The most distinctive residue of the site was a serine at the start of a helix, directly after an aspartate and beside a patch of nonpolar side chains. The target was an anti-sigma factor antagonist from an unclassified spirochaete, possibly one domain of a longer protein; in this family, a serine at the corresponding place is typically the one phosphorylated by the partner anti-sigma factor. Every structure described here was modeled, and every statement about binding is a prediction drawn from how the modeled interface scored; nothing was measured.

Target sequence: MVMRMKVSSEKKEKYTLISVKGTLSIENISPFEALLNKTVEEKSHILIDLSELTFIDSSSLGIIVVYFTKSERNERNFALLNVNPDIMQMFRITGLDKRIKIFRDDREAEAALGLGS

Starting binder, a minibinder of 81 residues: MSEELKKEEDLKFLKNLLKYLKRFPDDLFEEYPGLKKLFIKELKERFGHVSKEAKEYLREEAKEYSPQAEKIVDKILDEVE

Computed backbone of the complex, before any changes:
């Protein structure tokens, strides 16, 4: 059973915003990974809006680590936005919250990372 | 669900899993032991049991990627019974 998932991206002046809606799992992650890969290849700063993400599996978390690491090697920001409590728990039990920056919203991230316009 | 349909869905899921495991850094689960535990828990919840045929398929496919990928797959599969 494959749950619905939608991804989109929007280029901002200083970063790319990727938005994910629905569920992320190994069975449906390909469009999300394609956007991550394209954005990392462009050496863009990346903010990922998870406000409408309702579920994420461990394989998808692993993919996020892969692209987080590539962004660090490119010396580019990689941060998460709008993580609800259930999804935040996933980041906490895996320890990813200690490595990947998580902000309440885009304005907080922009201020903290110097990405505002 | 028939046993044959479960095998096909299991193999499809495991093929997709292998496709992404090869993209993981070699030390991912050492760096993130909580992620490893969650991953194994998810496999057990989905299948309860991974068929002997599915395990063998994954081990054979992992050999084509690298000896290291084979070791990771073997370790994970040994924890899923």
């Amino acid at each position: 059973m494959v749950m619905r998932m939608k991804v989109s991206s929007e280029k901002k002046e200083k970063y790319t915003l990727i938005s994910v809606k629905g569920t992320l799992s190994i069975e449906n992650i390909s469009p999300f990974e394609a956007l991550l890969n394209k954005t990392v290849e462009e050496k863009s700063h990346i903010l990922i809006d998870l406000s409408e993400l309702t579920f994420i599996d461990s394989s998808s978390l692993g993919i996020i680590v892969v692209y987080f690491t590539k962004s660090e090697r490119n010396e580019r920001n990689f941060a998460l936005l709008n993580v609800n409590p259930d999804i935040m728990q996933m980041f906490r039990i895996t320890g990813l919250d200690k490595r990947i920056k998580i902000f309440r919203d885009d304005r907080e991230a922009e201020a903290a990372l110097g990405l505002g316009s | 669900m028939s046993e044959e349909l479960k095998k096909e869905e299991d193999l499809k899921f495991l093929k997709n899993l292998l496709k992404y495991l090869k993209r993981f850094p070699d030390d991912l689960f050492e760096e993130y032991p909580g992620l490893k535990k969650l991953f194994i828990k998810e496999l057990k919840e989905r299948f309860g049991h991974v068929s002997k045929e599915a395990k063998e398929y994954l081990r054979e496919e992992a050999k084509e990627y690298s000896p290291q990928a084979e070791k990771i797959v073997d370790k994970i599969l040994d924890e899923v019974e």

The serine was Ser58 and its acidic neighbor Asp57. Around them lay Ile26, Ile63, Val65, Val66, Ile93 and Thr94 of the target, with Glu33 and Arg99 as charged groups toward the edges. The binder met Ser58 with its second helix: Leu35, Leu38 and Phe39 rested against it, while the side chain of Glu42 hydrogen-bonded to both its backbone and its side chain, despite the like charge of Asp57 nearby. From the first helix, Phe13, Asn16 and Tyr20 covered Ile26, and Arg23 formed a salt bridge with Glu33. In the loop between the helices, Phe24 lay on Gly62 and Ile63, Leu28 on Val65, and Tyr32 beside Arg99. This design was the first parent. Each variant was compared with the current parent and replaced it only if predicted to bind better.

The first variant combined Y20R, in helix 1, with L28F, in the loop. Tyr20 had touched Ile26, Ile29 and Ile63 of the target, and Leu28 had touched Val65. Variant Y20R/L28F was predicted to match the parent in affinity, and the parent was kept. Arg20 still lay along the same three isoleucines, while Phe28 spread over Gly62, Val65 and Val66. The larger aromatic ring plausibly suited this nonpolar surface, but its added contact brought no predicted gain.

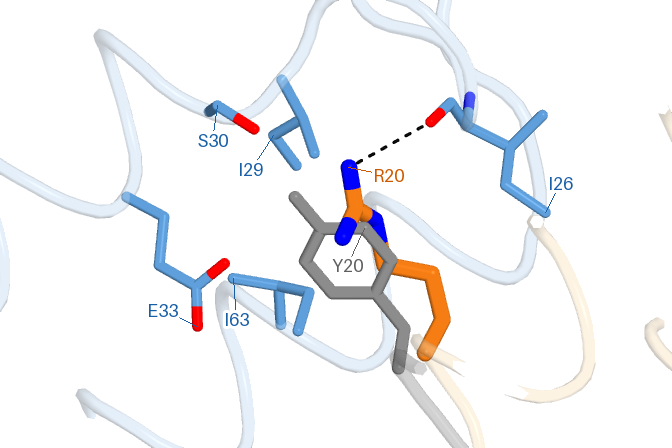
Close-up of Y20R near target residues Ile26, Ile29, Ser30, Glu33 and Ile63, with the old side chain in gray, the new one in orange and the target in blue. These views use one predicted model apiece and draw its polar contacts as dashes; the discussion ignores those that don't recur across predictions.

Y20R was then tried with L43M in helix 2 and A62S in helix 3, two positions without steady contact to the target. Introducing Y20R/L43M/A62S into the binder was predicted to leave its affinity unchanged, so the parent stayed. This time Arg20 was modeled in a salt bridge with Glu33, keeping only Ile63 of its nonpolar contacts. The gain of a charge pair may have offset the loss of nonpolar contact.

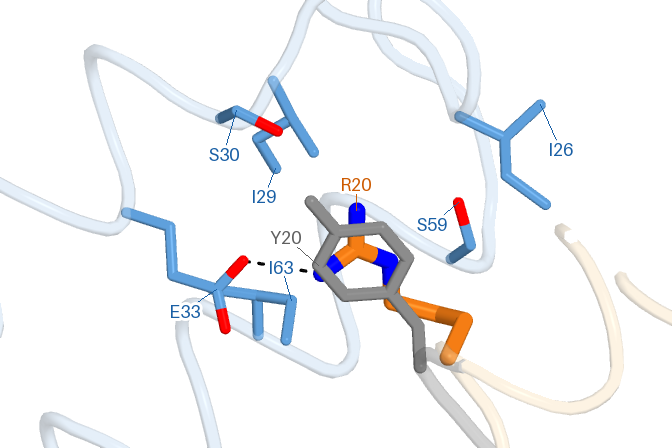
Close-up of Y20R near target residues Ile26, Ile29, Ser30, Glu33, Ser59 and Ile63.

The next variant carried N16W in helix 1 and F39T in helix 2. Asn16 had rested on Ile26 and hydrogen-bonded to its backbone; Phe39 had rested on Ser58. The N16W/F39T variant was predicted to bind on par with the parent, which was retained. Trp16 kept the contact with Ile26 but not the hydrogen bond, whereas Thr39 gained one to Ser58. Each mutation thus seemed to exchange one kind of contact for another.

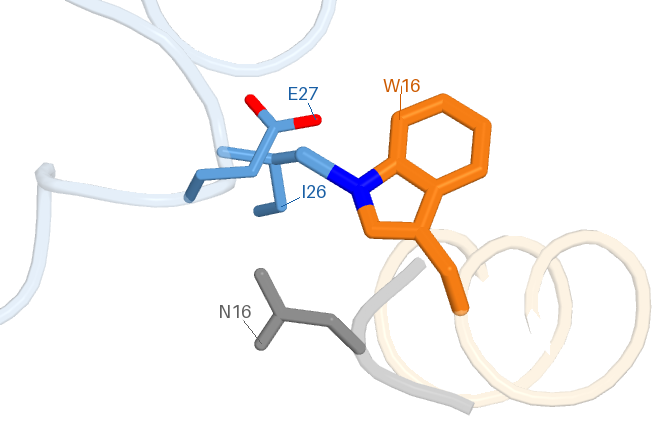
Close-up of N16W near target residues Ile26 and Glu27.

K19E, Y32F and E42D came together next. Lys19 had only grazed Ser30. Tyr32 had packed against Gly95, Leu96 and Arg99 and hydrogen-bonded to Arg99, and Glu42 had held Ser58 through its hydrogen bonds while lying against Asp57 and Ser58. Variant K19E/Y32F/E42D was predicted to bind more weakly than the parent and was set aside. Phe32 still covered Leu96 and Arg99 and reached Val65, but without a hydroxyl it could no longer hydrogen-bond to Arg99. Asp42 kept both hydrogen bonds to Ser58 yet lost the packing around them. Either loss might have contributed; the variant did not separate them.

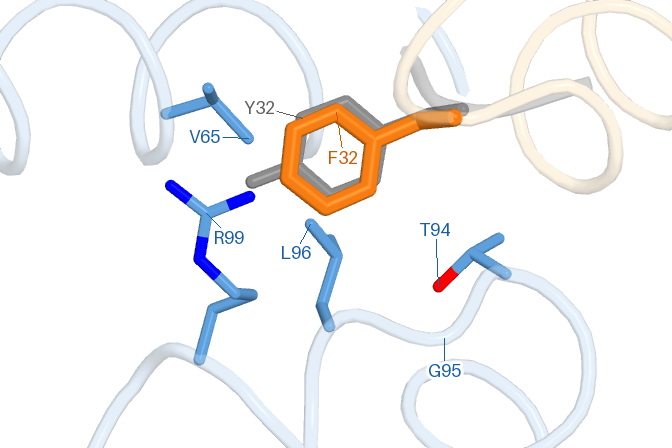
Close-up of Y32F near target residues Val65, Thr94, Gly95, Leu96 and Arg99.

Position 16 was revisited with N16L, alongside K22S, also in helix 1, where Lys22 had made no steady contact. Asn16 had offered its hydrogen bond to the backbone of Ile26 as well as packing there. Introducing N16L/K22S into the binder was predicted to increase its affinity for the target, and this variant became the parent. Leu16 gave up the hydrogen bond and lay against Ile26 and Glu27, while Ser22 still touched nothing. A nonpolar side chain suits Ile26, but tryptophan at the same position had brought no gain, so the contacts did not fully explain the improvement.

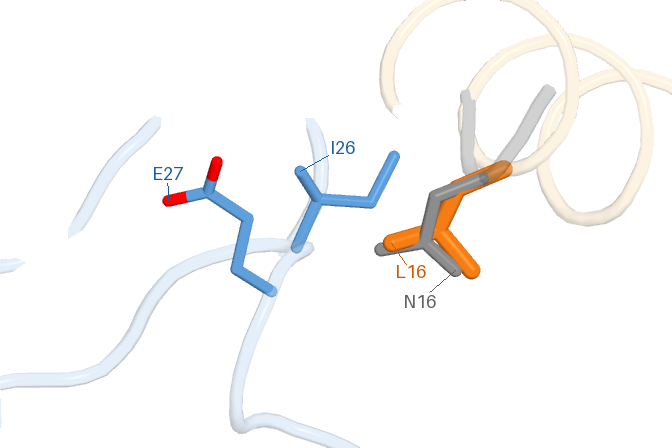
Close-up of N16L near target residues Ile26 and Glu27.

From this new parent, L16D, Y20V and Y32N were introduced together. Leu16 had touched Ile26 and Glu27. Tyr20 had covered Ile26, Ile29 and Ile63 and was now also hydrogen-bonded to Glu33, and Tyr32 had both packed around Arg99 and hydrogen-bonded to it. The L16D/Y20V/Y32N variant was predicted to show stronger binding than the parent, and it took over that role. Asp16 kept contact with Ile26, Val20 settled on Ser59 and Ile63, and Asn32 preserved the hydrogen bond to Arg99 without the packing. Arg23 now also lay against Glu33 and Ile63, perhaps because the smaller Val20 left it room. Which mutation mattered most could not be told.

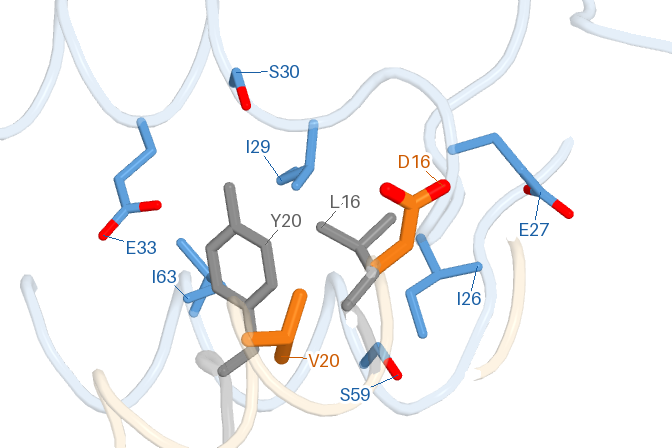
Close-up of Y20V and L16D near target residues Ile26, Glu27, Ile29, Ser30, Glu33, Ser59 and Ile63.

L17V, N32I and L35R followed. Leu17 had touched Ile26 from helix 1, Asn32 had hydrogen-bonded to Arg99, and Leu35 had sat on Ser58 and Leu61 from helix 2. Variant L17V/N32I/L35R was predicted to bind far more weakly than the parent, which remained. The model offered no trustworthy placement of the binder, so no new contacts could be read. A charged arginine in place of Leu35 was a plausible cause, though isoleucine also could not have kept the hydrogen bond to Arg99.

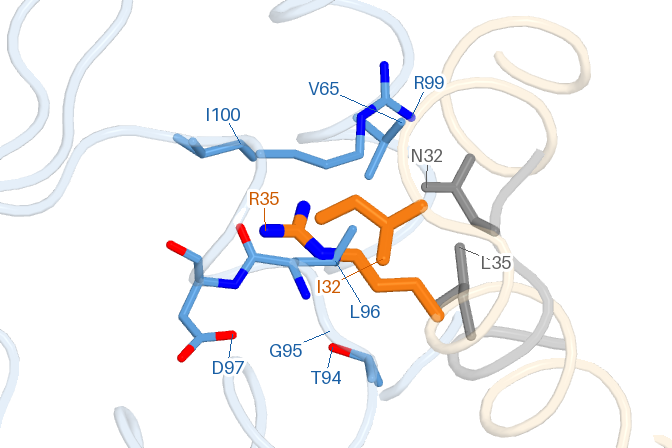
Close-up of L35R and N32I, with the variant laid onto the earlier design's pose, near target residues Val65, Thr94, Gly95, Leu96, Asp97, Arg99 and Ile100.

Arginine returned to position 20 as V20R, together with S66N in a loop that did not reach the target. Val20 had lain on Ser59 and Ile63. Introducing V20R/S66N into the binder was predicted to decrease its affinity, and the parent was kept. Arg20 formed a salt bridge with Glu33 and touched Ile26 and Ile63, but Arg23 lost its packing against Glu33 and Ile63. Two positive side chains beside one glutamate may have interfered with each other.

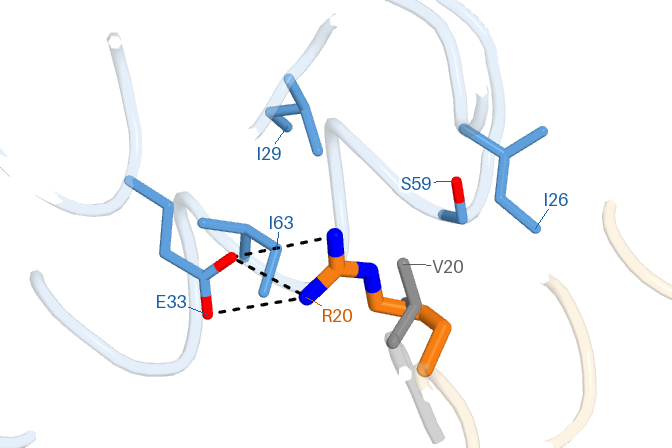
Close-up of V20R near target residues Ile26, Ile29, Glu33, Ser59 and Ile63.

The next mutations were F13L and D16L in helix 1 and S51A in a loop away from the interface. Phe13 and Asp16 had both rested on Ile26. The F13L/D16L/S51A variant was predicted to bind on par with the parent, which stayed in place. Leu13 shifted to Glu27, and Leu16 covered Ile26 and Glu27. One nonpolar contact with Ile26 therefore replaced another, which fitted the lack of change.

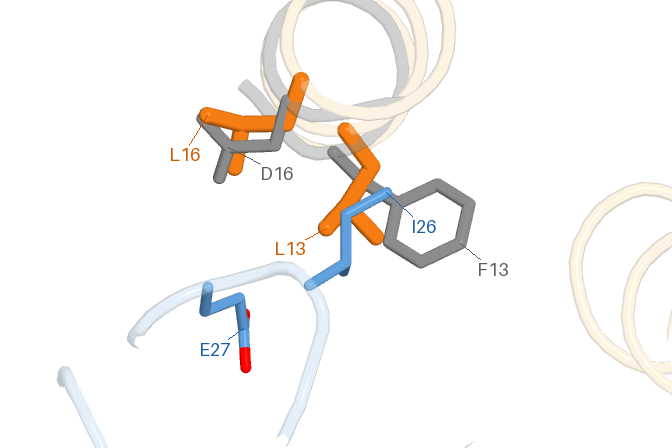
Close-up of D16L and F13L near target residues Ile26 and Glu27.

P25Q, L38E and E42Q were tested together. Pro25 had only brushed Val66, Leu38 had covered Ser58, Ile93 and Thr94, and Glu42 had hydrogen-bonded to Ser58 beside the like-charged Asp57. Variant P25Q/L38E/E42Q was predicted to match the parent in affinity, so nothing was carried forward. Gln25 made a passing contact with Thr69. Glu38 retained only Thr94, while Gln42 kept both hydrogen bonds to Ser58. Removing the negative charge near Asp57 may have compensated for the contacts lost at position 38.

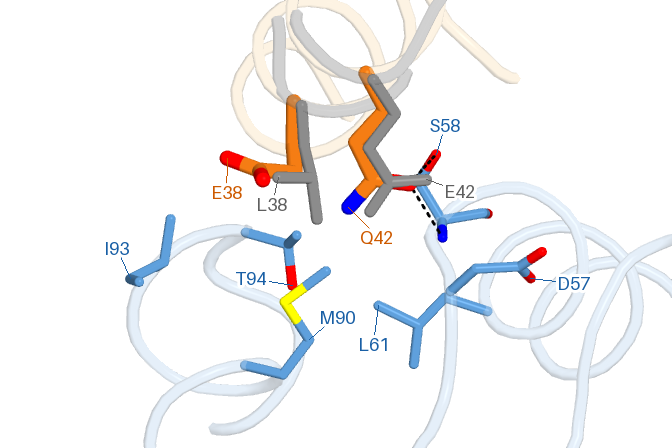
Close-up of E42Q and L38E near target residues Asp57, Ser58, Leu61, Met90, Ile93 and Thr94.

F24Y, L35E and L38A then altered three nonpolar positions at once. Phe24 had covered Gly62, Ile63 and Val66; Leu35 had rested on Ser58 and Leu61; and Leu38 had met Ser58, Ile93 and Thr94. Introducing F24Y/L35E/L38A into the binder was predicted to decrease its affinity greatly, and the parent remained. The modeled complex was too uncertain to give any new contacts. The variant placed a charge at position 35 and trimmed position 38, which probably stripped nonpolar cover from the center of the site.

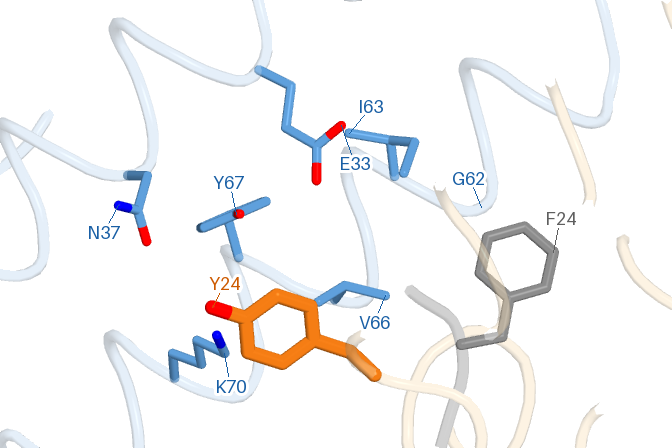
Close-up of F24Y, with the variant laid onto the earlier design's pose, near target residues Glu33, Asn37, Gly62, Ile63, Val66, Tyr67 and Lys70.

E31K in the loop was joined by G34R at the start of helix 2 and by E42Q. Glu31 had come loosely near Arg99, Gly34 had lightly met Ile93 and Thr94, and Glu42 had made its hydrogen bonds to Ser58. The E31K/G34R/E42Q variant was predicted to bind on par with the parent, which was not replaced. Lys31 remained a loose neighbor of Arg99. Arg34 packed on Ile93 and Thr94 and hydrogen-bonded to the backbone of Arg92 and Ile93, and Gln42 again kept both hydrogen bonds to Ser58. The new contacts of Arg34 may have been offset by the cost of holding a long, charged side chain there.

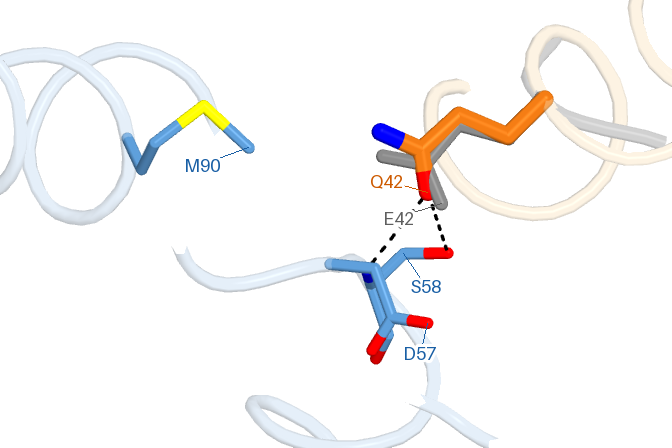
Close-up of E42Q near target residues Asp57, Ser58 and Met90.

D16L was next paired with L28F. Asp16 had touched Ile26, and Leu28 had touched Val65. Variant D16L/L28F was predicted to equal the parent in affinity, and the parent was retained. Leu16 reached Ile26 and Glu27, and Phe28 again spread over Gly62, Val65 and Val66, while Phe24 lost its contact with Ile63. That loss may have canceled the extra nonpolar contact.

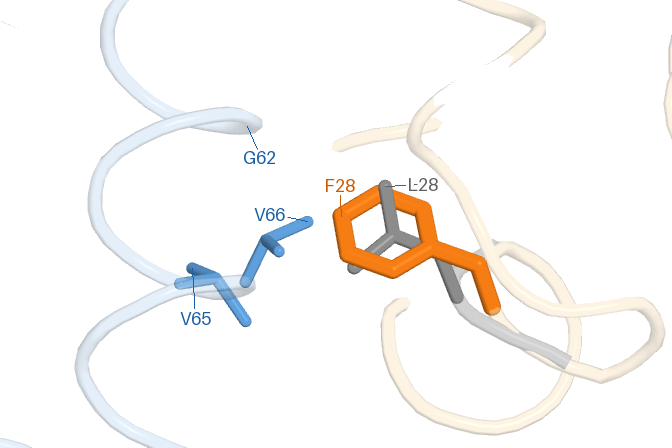
Close-up of L28F near target residues Gly62, Val65 and Val66.

P25G, L28A and G34Y formed the following set. Pro25 had grazed Val66, Leu28 had covered Val65, and Gly34 had come lightly against Ile93 and Thr94. Introducing P25G/L28A/G34Y into the binder was predicted to lower its affinity severely, and the parent was kept. No dependable arrangement emerged from the model. Alanine was probably too small to replace Leu28 on Val65, but flexible Gly25 and bulky Tyr34 could have been equally responsible.

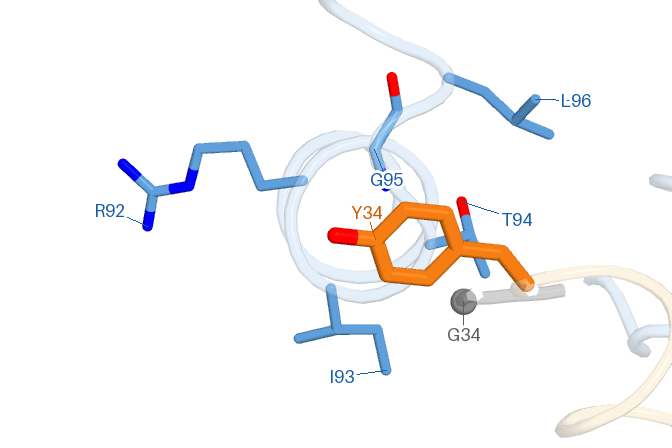
Close-up of G34Y, with the variant laid onto the earlier design's pose, near target residues Arg92, Ile93, Thr94, Gly95 and Leu96.

D16Q, F24E and L38Q came next. Asp16 had rested on Ile26, Phe24 on Gly62, Ile63 and Val66, and Leu38 on Ser58, Ile93 and Thr94. The D16Q/F24E/L38Q variant was predicted to show much weaker binding than the parent, which stood. Gln16 still met Ile26, and Gln38 touched Ser58, Met90 and Thr94. Glu24 formed a salt bridge with Lys70 but abandoned the nonpolar patch, a likely poor exchange.

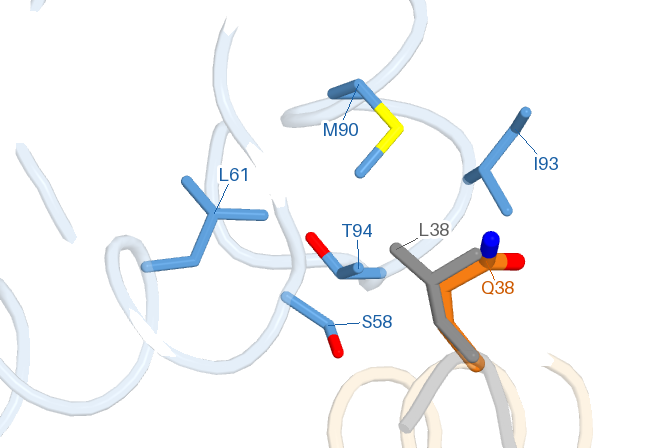
Close-up of L38Q near target residues Ser58, Leu61, Met90, Ile93 and Thr94.

A further variant joined F24G, N32F and E42K. Phe24 had covered Gly62, Ile63 and Val66, Asn32 had hydrogen-bonded to Arg99, and Glu42 had held Ser58. Variant F24G/N32F/E42K was predicted to have far lower affinity than the parent and was not adopted. The binder shifted on the target. Gly24 scarcely met Val66 and Lys70, Phe32 packed on Val65, Phe68, Leu96 and Arg99, and Lys42 held nothing steadily. The broad contact of Phe32 apparently could not compensate for the anchors lost at positions 24 and 42.

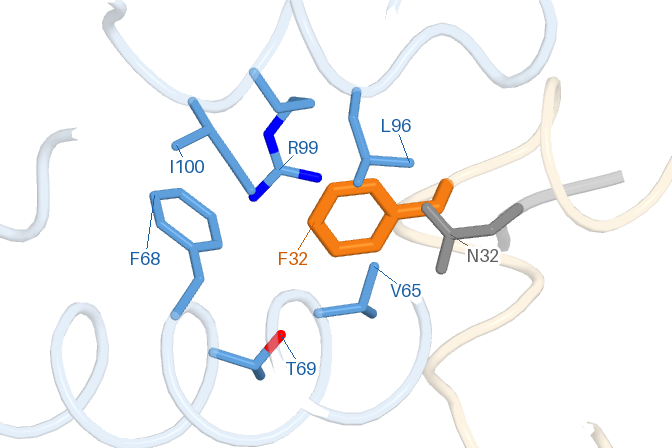
Close-up of N32F near target residues Val65, Phe68, Thr69, Leu96, Arg99 and Ile100.

The overall best was therefore the parent established by L16D/Y20V/Y32N. Relative to the starting design it carried N16D, Y20V, K22S and Y32N, and it was predicted to bind far better.

Final binder sequence: MSEELKKEEDLKFLKDLLKVLSRFPDDLFEENPGLKKLFIKELKERFGHVSKEAKEYLREEAKEYSPQAEKIVDKILDEVE

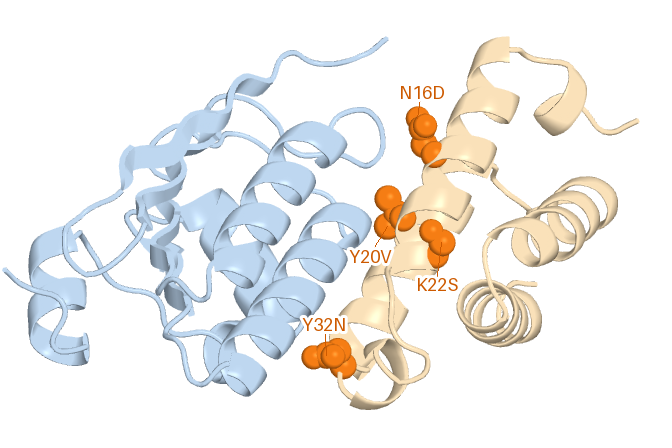
The whole final complex, with the target in pale blue, the binder in pale orange and the side chains that differ from the start as orange spheres.

Taken together, the predictions favored a binder that covered the nonpolar patch and held Ser58 by hydrogen bonds. Position 24 appeared to need phenylalanine over Gly62, Ile63 and Val66, and position 35 leucine over Ser58 and Leu61; every variant that changed either was predicted to be far weaker, although always with other mutations present. Position 28 accepted leucine or phenylalanine on Val65, while alanine appeared only in a much weaker combination. Position 38 was less clear, since glutamate was tolerated once, but alanine and glutamine occurred only in much weaker variants.

Position 42 favored a side chain able to hydrogen-bond to Ser58. Glutamine served as well as glutamate in two combinations, so the negative charge seemed dispensable; aspartate kept the hydrogen bonds but appeared in a weaker variant, and lysine lost the contact and was best avoided. At position 32, a polar side chain that hydrogen-bonded to Arg99 was favored, as each nonpolar replacement came in a weaker variant. Position 20 seemed to favor a small nonpolar residue beside Arg23, whose salt bridge with Glu33 was never tested by mutation. Position 16, against Ile26, tolerated polar, acidic and nonpolar side chains alike and offered little guidance. The clearest caution was against placing charge at positions 24 and 35 or removing bulk from the nonpolar center, while remembering that most of these effects were never isolated.